Changes to a minibinder for a MarR family regulator

The target was a MarR family winged helix-turn-helix transcriptional regulator from Raoultibacter.

Target sequence: MERGGGTVSGKHADSVYYRVLDDALSLSEKIEQMGRKRFDELTGRQIMFLAMISSFDEKPSLGDMARKARCSHQNAKTVLGALHKKGFLDFKLDADDQRVLRIHLTKKGRAVGLRALEELDRLVSRIGENVDREAAEAFADVIAELSEAFGGTFSLMGDGQEEQAAL

Starting binder: QIEEALDEYYEVLFELMEETGYFSDAEVALFRKVKKLLLKAKDEESVEEILEYLREEFKEIREEEEEEEE

Computed backbone of the complex, before any changes:
């Protein structure tokens, strides 16, 4: 029992909280790698945007996308513009409120968006097969607390599930 | 041909969209006028002229609206 506490720096490096940070970064990298293997002409952010657009019941606006993605309108415009240039979506004014511009997936965009959703569903299913519900809920709570503490840095596809639950 | 002109029109609208995510009533009125002109356009030069008119008139409307808010 000579050195029960050790040094502050050594104890910090061995802490479970250090492991949380290190493992979160490692997991994020693994998820990005999986996306790149399936969609070689698109960035991970572009794939996530197509999946998000596909998850709306109605055609989203620019504001809807910025809110869903938790990013600025300008950032959303940049990603949507790149997808438009690649032929995945078009823009049209809302028939009932012409102050609003709506995002319409092309045939190509619907096909890739559905594939993106299917891959996310498979990932969700694998999580459920490997992690029990109570552990997953505790993990989701911790991620939400850390994301709020860090200003929302760790937000991913869980937004679609949370948005549906909040409705 | 007409589809290409409308695609360019909506690209310009997307470009002009501000951080608010909404257009004003005056801007919407301009868009309707421009769309009618595009549907009657007979060549690409006319389409380009109509889209340039859209950009210039949108700029004038926005400047006037900003002055009123000050």
């Amino acid at each position: 029992m000579e050195r029960g506490g050790g040094t502050v720096s050594g104890k910090h490096a061995d802490s479970v909280y250090y492991r949380v940070l290190d493992d979160a970064l490692s997991l994020s990298e693994k998820i990005e790698q999986m996306g790149r293997k399936r969609f070689d002409e698109l960035t991970g952010r572009q794939i996530m945007f197509l999946a998000m657009i596909s998850s709306f019941d109605e055609k989203p606006s620019l504001g809807d996308m910025a809110r869903k993605a938790r990013c600025s309108h300008q950032n959303a415009k940049t990603v949507l513009g790149a997808l438009h240039k690649k032929g995945f979506l078009d823009f049209k004014l809302d028939a009932d409120d012409q102050r609003v511009l709506r995002i319409h997936l092309t045939k190509k965009g619907r096909a890739v968006g559905l594939r993106a959703l299917e891959e996310l569903d498979r990932l969700v299913s694998r999580i459920g097969e490997n992690v029990d519900r109570e552990a997953a809920e505790a993990f989701a709570d911790v991620i939400a607390e850390l994301s709020e503490a860090f200003g929302g840095t760790f937000s991913l596809m869980g937004d679609g599930q949370e948005e549906q639950a909040a409705l | 041909q007409i589809e290409e002109a409308l695609d360019e029109y909506y690209e310009v609208l997307f470009e002009l969209m501000e951080e608010t995510g909404y257009f004003s009533d005056a801007e919407v009125a301009l868009f309707r006028k421009v769309k009618k002109l595009l549907l009657k356009a007979k060549d690409e030069e006319s389409v380009e002229e109509i889209l340039e008119y859209l950009r210039e008139e949108f700029k004038e409307i926005r400047e006037e609206e900003e002055e009123e808010e000050e």

All structures and binding outcomes here were predicted by computation, and none was measured in an experiment.

1. The change F31->W, in the binder's second helix, gave a predicted loss against the starting design, which remained the reference. F31 had only grazed target L93, whereas the larger indole rested against it. Binder Y10 also reached L93, but binder F23 lost its hold there, suggesting that the extra bulk rearranged the packing without improving it.

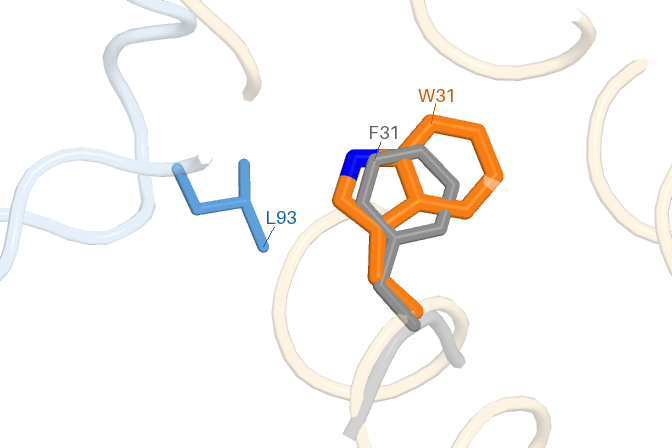
F31->W beside target L93, with the old side chain gray, the new one orange and target residues blue. These views use one predicted model apiece and draw its polar contacts as dashes; the text follows the consensus of the predictions, so the two can differ.

2. With Y22->S, in the loop after the binder's first helix, predicted affinity decreased. The tyrosine ring had lain against target V100, and the candidate could not be placed reliably on the target. Serine was probably too small to cover that nonpolar side chain.

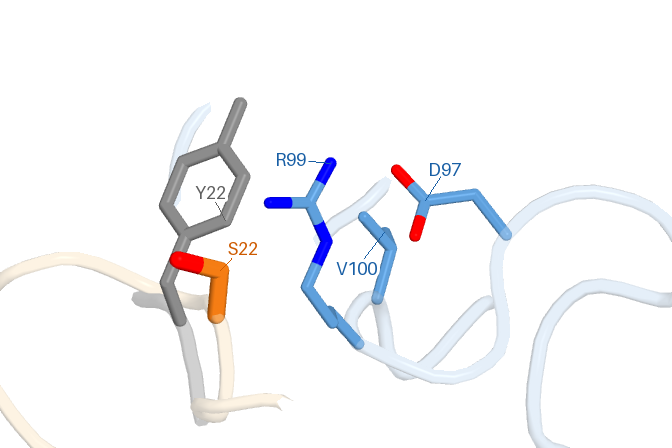
Y22->S near target D97, R99 and V100.

3. Together, Y10->M and E11->D were expected to reduce affinity. In the first helix, Y10 had packed against target F91 and K92, while E11 had touched and hydrogen-bonded to target H84. No dependable binding pose emerged. Either the missing ring or aspartate's shorter reach could have been responsible.

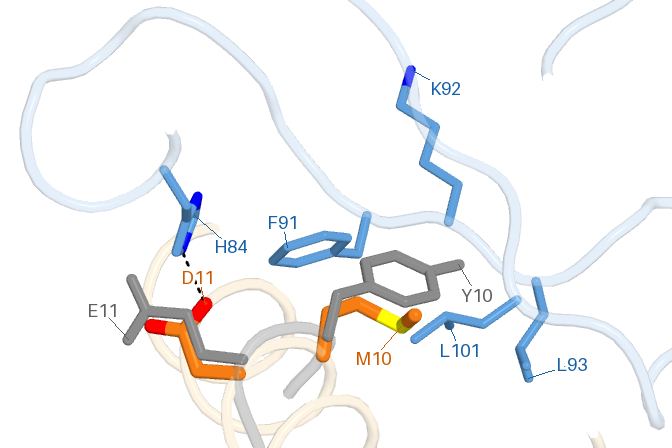
Y10->M and E11->D near target H84, F91 and K92.

4. A large predicted loss followed F14->E and G21->S. F14, in the first helix, had nestled among target K77, L80, F91 and L101, whereas loop residue G21 had scarcely met target H73 and R99. The candidate's position was uncertain. Burying a carboxylate in largely nonpolar surroundings would be costly, although the serine may also have contributed.

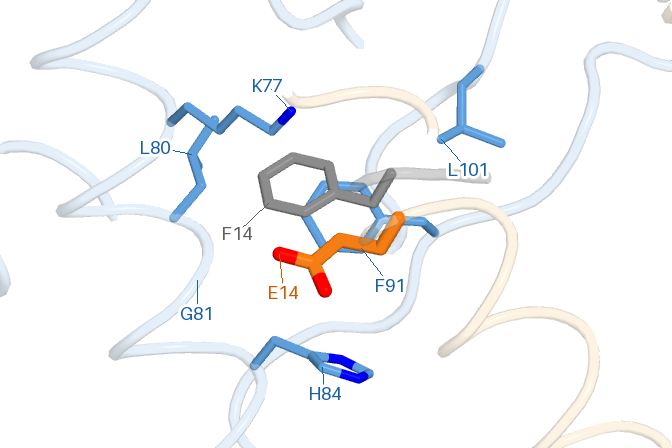
F14->E among target K77, L80, F91 and L101.

5. The loop changes G21->D and F23->D sharply decreased predicted affinity. F23 had leaned on target L93 and R99 and formed a backbone-to-backbone hydrogen bond with R99. No reliable pose was found, despite the positive charge of R99 nearby. Losing the ring, the glycine's flexibility or both may have unsettled the loop.

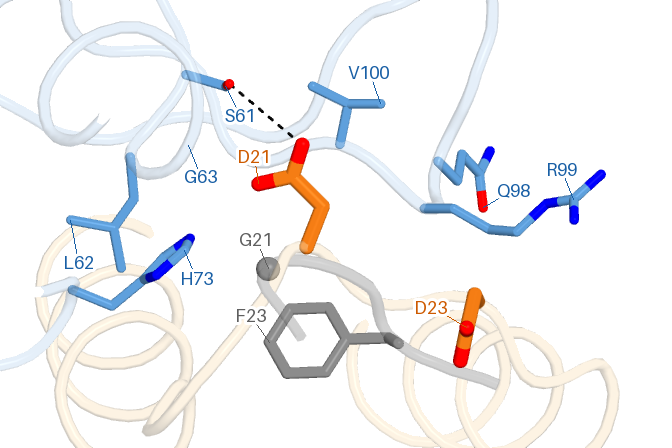
G21->D and F23->D near target H73, R99 and V100.

6. Combining F14->M with Y22->W was expected to reduce affinity greatly, and left the binding pose unresolved. Flexible methionine may have filled the site by target L80 and F91 less well than a flat ring, or tryptophan may have been too bulky beside target V100.

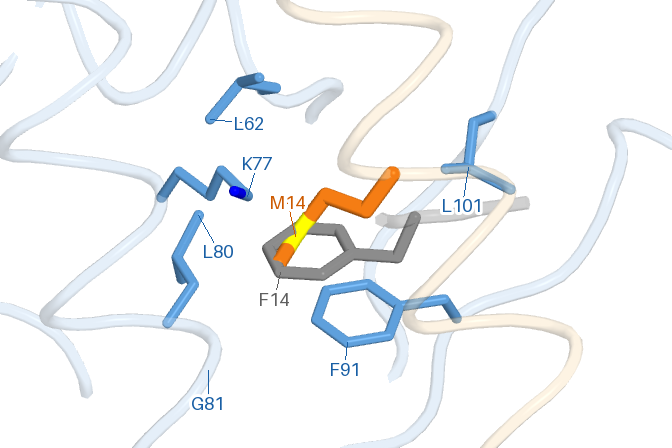
F14->M among target K77, L80, F91 and L101.

7. On its own, F14->Y produced a predicted loss. Tyrosine formed hydrogen bonds to the backbone of target K77 and G81 and still packed against K77, F91 and L101, but it touched G81 in place of L80. The new bonds apparently did not repay the cost of burying a hydroxyl and shifting the ring.

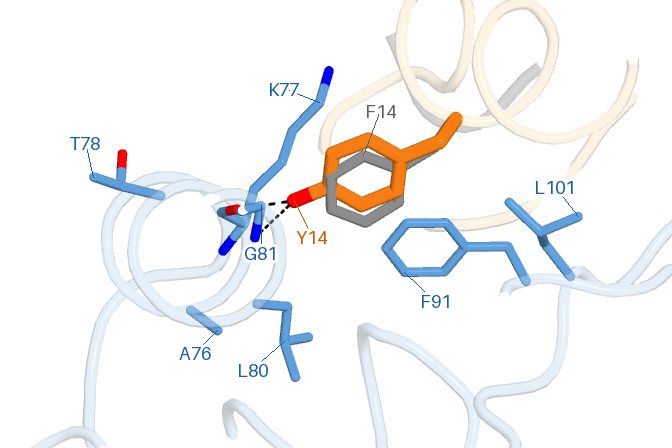
F14->Y among target K77, L80, G81, F91 and L101.

8. Predicted affinity fell steeply with Y9->E and E15->A, both in the first helix. Y9 had only brushed target L93, and E15 had made a backbone hydrogen bond with target K77. The candidate had no trustworthy pose, and these modest contacts did not explain so large a loss.

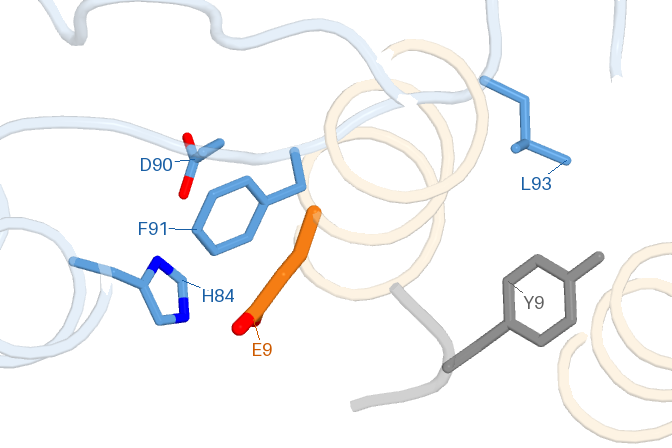
Y9->E near target F91 and L93, with the candidate laid onto the reference's pose.

9. The pair M17->N and V28->S left predicted affinity about the same. In the loop, asparagine kept the backbone hydrogen bond to target K77 but gave up methionine's packing against target L62 and L101. In the second helix, serine replaced packing on target Q98 and R99 with a hydrogen bond to the Q98 backbone. Binder R32 lost its bond to Q98, and binder Y10 took over from F23 against target L93. Gains and losses may have cancelled, and the reference was kept.

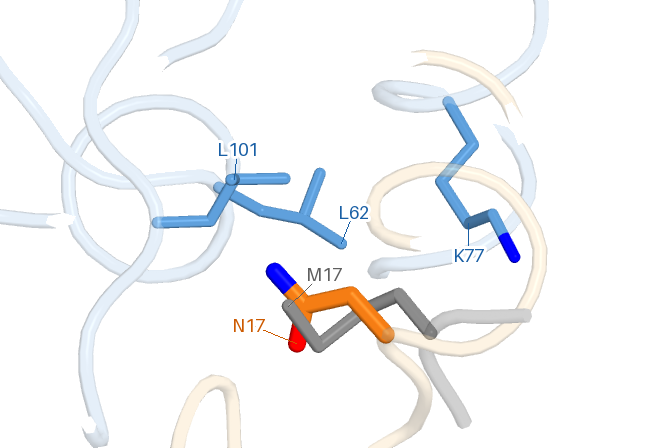
M17->N near target L62, K77 and L101.

10. The single change M17->Q brought a predicted gain, and this candidate became the reference. Glutamine, similar to methionine in length, still reached target L62 and L101, although the backbone bond to target K77 was not seen. Binder Y22 gained contact with target R99. A slender chain with a polar tip may have suited this spot, though the contacts gave no clear cause.

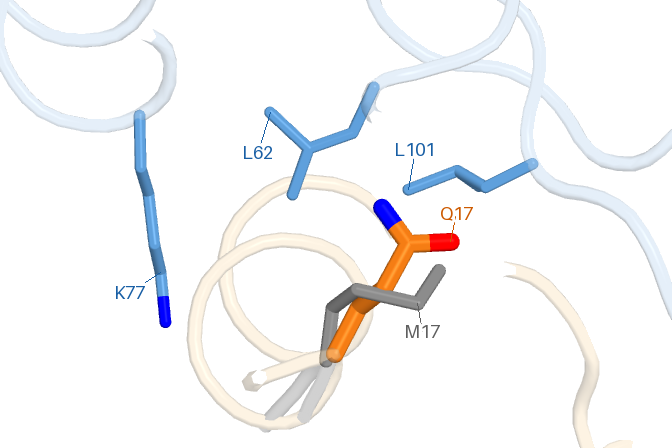
M17->Q near target L62, K77 and L101.

11. Introducing E11->L and Q17->W decreased predicted affinity. Leucine lay against target H84, as glutamate had in the reference. Tryptophan kept L62, traded L101 for target H73 and K77, and made a backbone hydrogen bond to K77, while binder F14 additionally touched target L62 and G81. The added contact brought no net benefit, perhaps because the indole crowded the site, but leucine could have shared the cost.

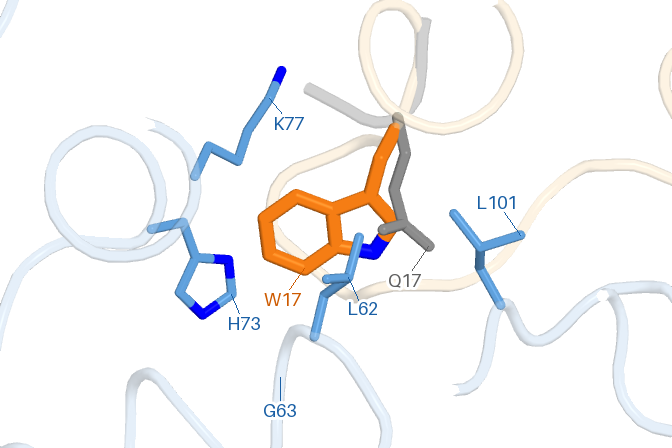
Q17->W near target L62, H73, K77 and L101.

12. The first-helix changes E11->Y and L13->I were expected to enhance affinity greatly, and both were carried forward with Q17 in a new reference. Tyrosine extended position 11's contact from target H84 to F91, while isoleucine preserved leucine's packing against target L93 and L101. Binder D7 gained a hydrogen bond to H84, and binder E18 a backbone bond to target H73. Binder Y10 replaced F23 against L93. A ring spanning H84 and F91 was a plausible source of the gain, but neither change was tested alone.

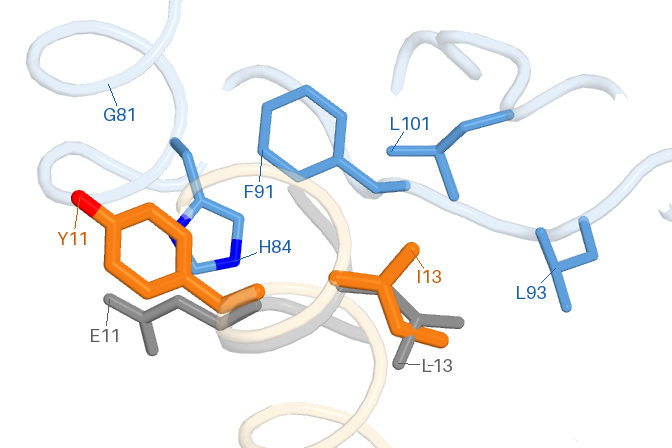
E11->Y and L13->I near target H84, F91, L93 and L101.

13. For F14->Y with E18->Q, the result was a large predicted loss. Tyrosine again bonded to the backbone of target K77 and G81, this time retaining all of phenylalanine's packing partners. In the loop, Q18 lost the backbone bond to target H73 and only skimmed H73 and K77. Since L80 contact survived, hydroxyl burial seemed the cost shared with candidate 7, possibly compounded by a looser loop.

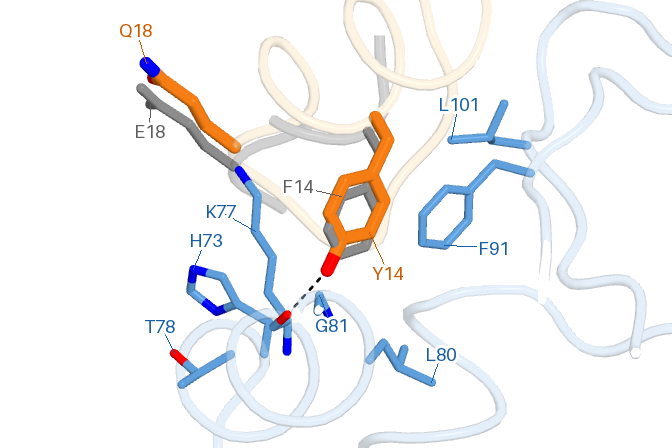
F14->Y and E18->Q near target H73, K77, L80, G81 and F91.

14. Predicted affinity held roughly steady with F14->H and Y22->H, so the reference stood. H14 kept phenylalanine's packing partners and hydrogen-bonded to the backbone of target K77. H22 stayed on target V100 but left R99. Binder Q17 picked up contact with target L101, while binder E18 lost its bond to H73. Compact, flat rings appeared to be acceptable substitutes at both positions.

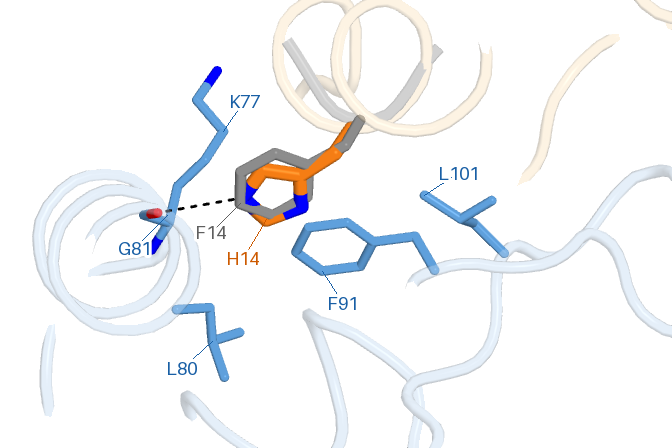
F14->H among target K77, L80, F91 and L101.

15. The combination of F14->L and T20->M caused a large predicted loss. Leucine touched target K77, F91 and L101 but missed L80. In the loop, T20 had sat against target G63 and H73, whereas methionine hardly reached H73, which binder E19 now contacted. Binder D7, Y10 and Y11 lost their respective contacts with target H84, L93 and F91. A poorer fit at either changed position may have shifted the whole first helix.

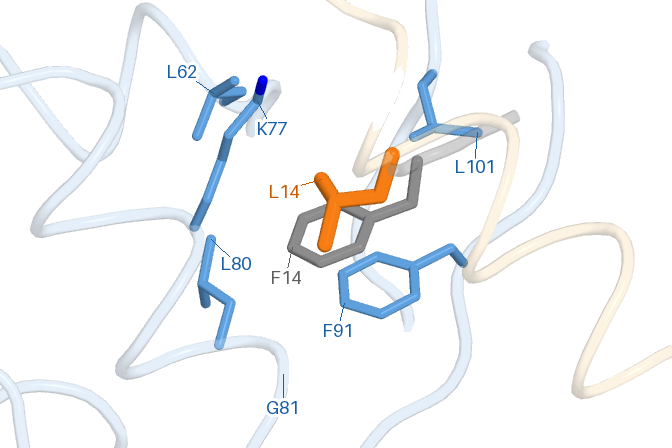
F14->L among target K77, L80, F91 and L101.

16. With D25->E, in the second helix, predicted affinity was essentially unchanged, and the reference was retained. Aspartate had been at the fringe of target R99, and glutamate made no lasting target contact, consistent with a peripheral position.

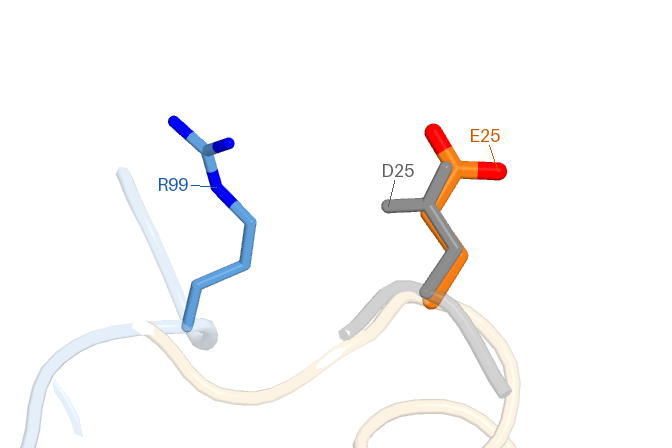
D25->E near target R99.

The best design was candidate 12, carrying E11->Y, L13->I and M17->Q. It had a confidently modelled interface and a large predicted gain over the start.

Final binder: QIEEALDEYYYVIFELQEETGYFSDAEVALFRKVKKLLLKAKDEESVEEILEYLREEFKEIREEEEEEEE

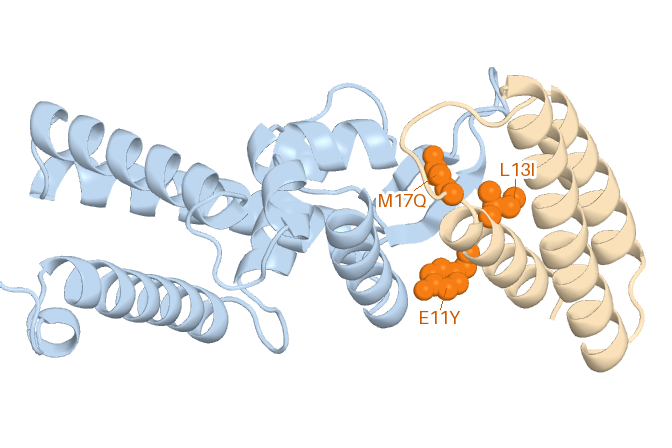
The final complex, with the target pale blue, the binder pale orange and side chains that differ from the start as orange spheres.

The predictions favored a first helix presenting aromatic and nonpolar side chains to the target: Y10 against F91, K92 and L93, Y11 across H84 and F91, and I13 against L93 and L101. At binder position 14, among target K77, L80, F91 and L101, they favored phenylalanine, with histidine tolerated alongside H22. In the binder's loop, they favored glutamine at 17 beside target L62 and a modest ring at 22 over target V100. The best design also kept T20 against target G63 and H73, backbone bonds from E15, Q17, E18 and F23 to target K77, H73 and R99, and second-helix support from V28 and R32 at target Q98.

The predictions disfavored tyrosine at 14, serine at 22 and tryptophan at 31. Non-aromatic residues at 14, tryptophan at 17 or 22, and acidic residues at 9, 21 or 23 also accompanied predicted losses, though only in paired changes. Overall, well-fitted packing appeared to count for more than added bulk or extra hydrogen bonds.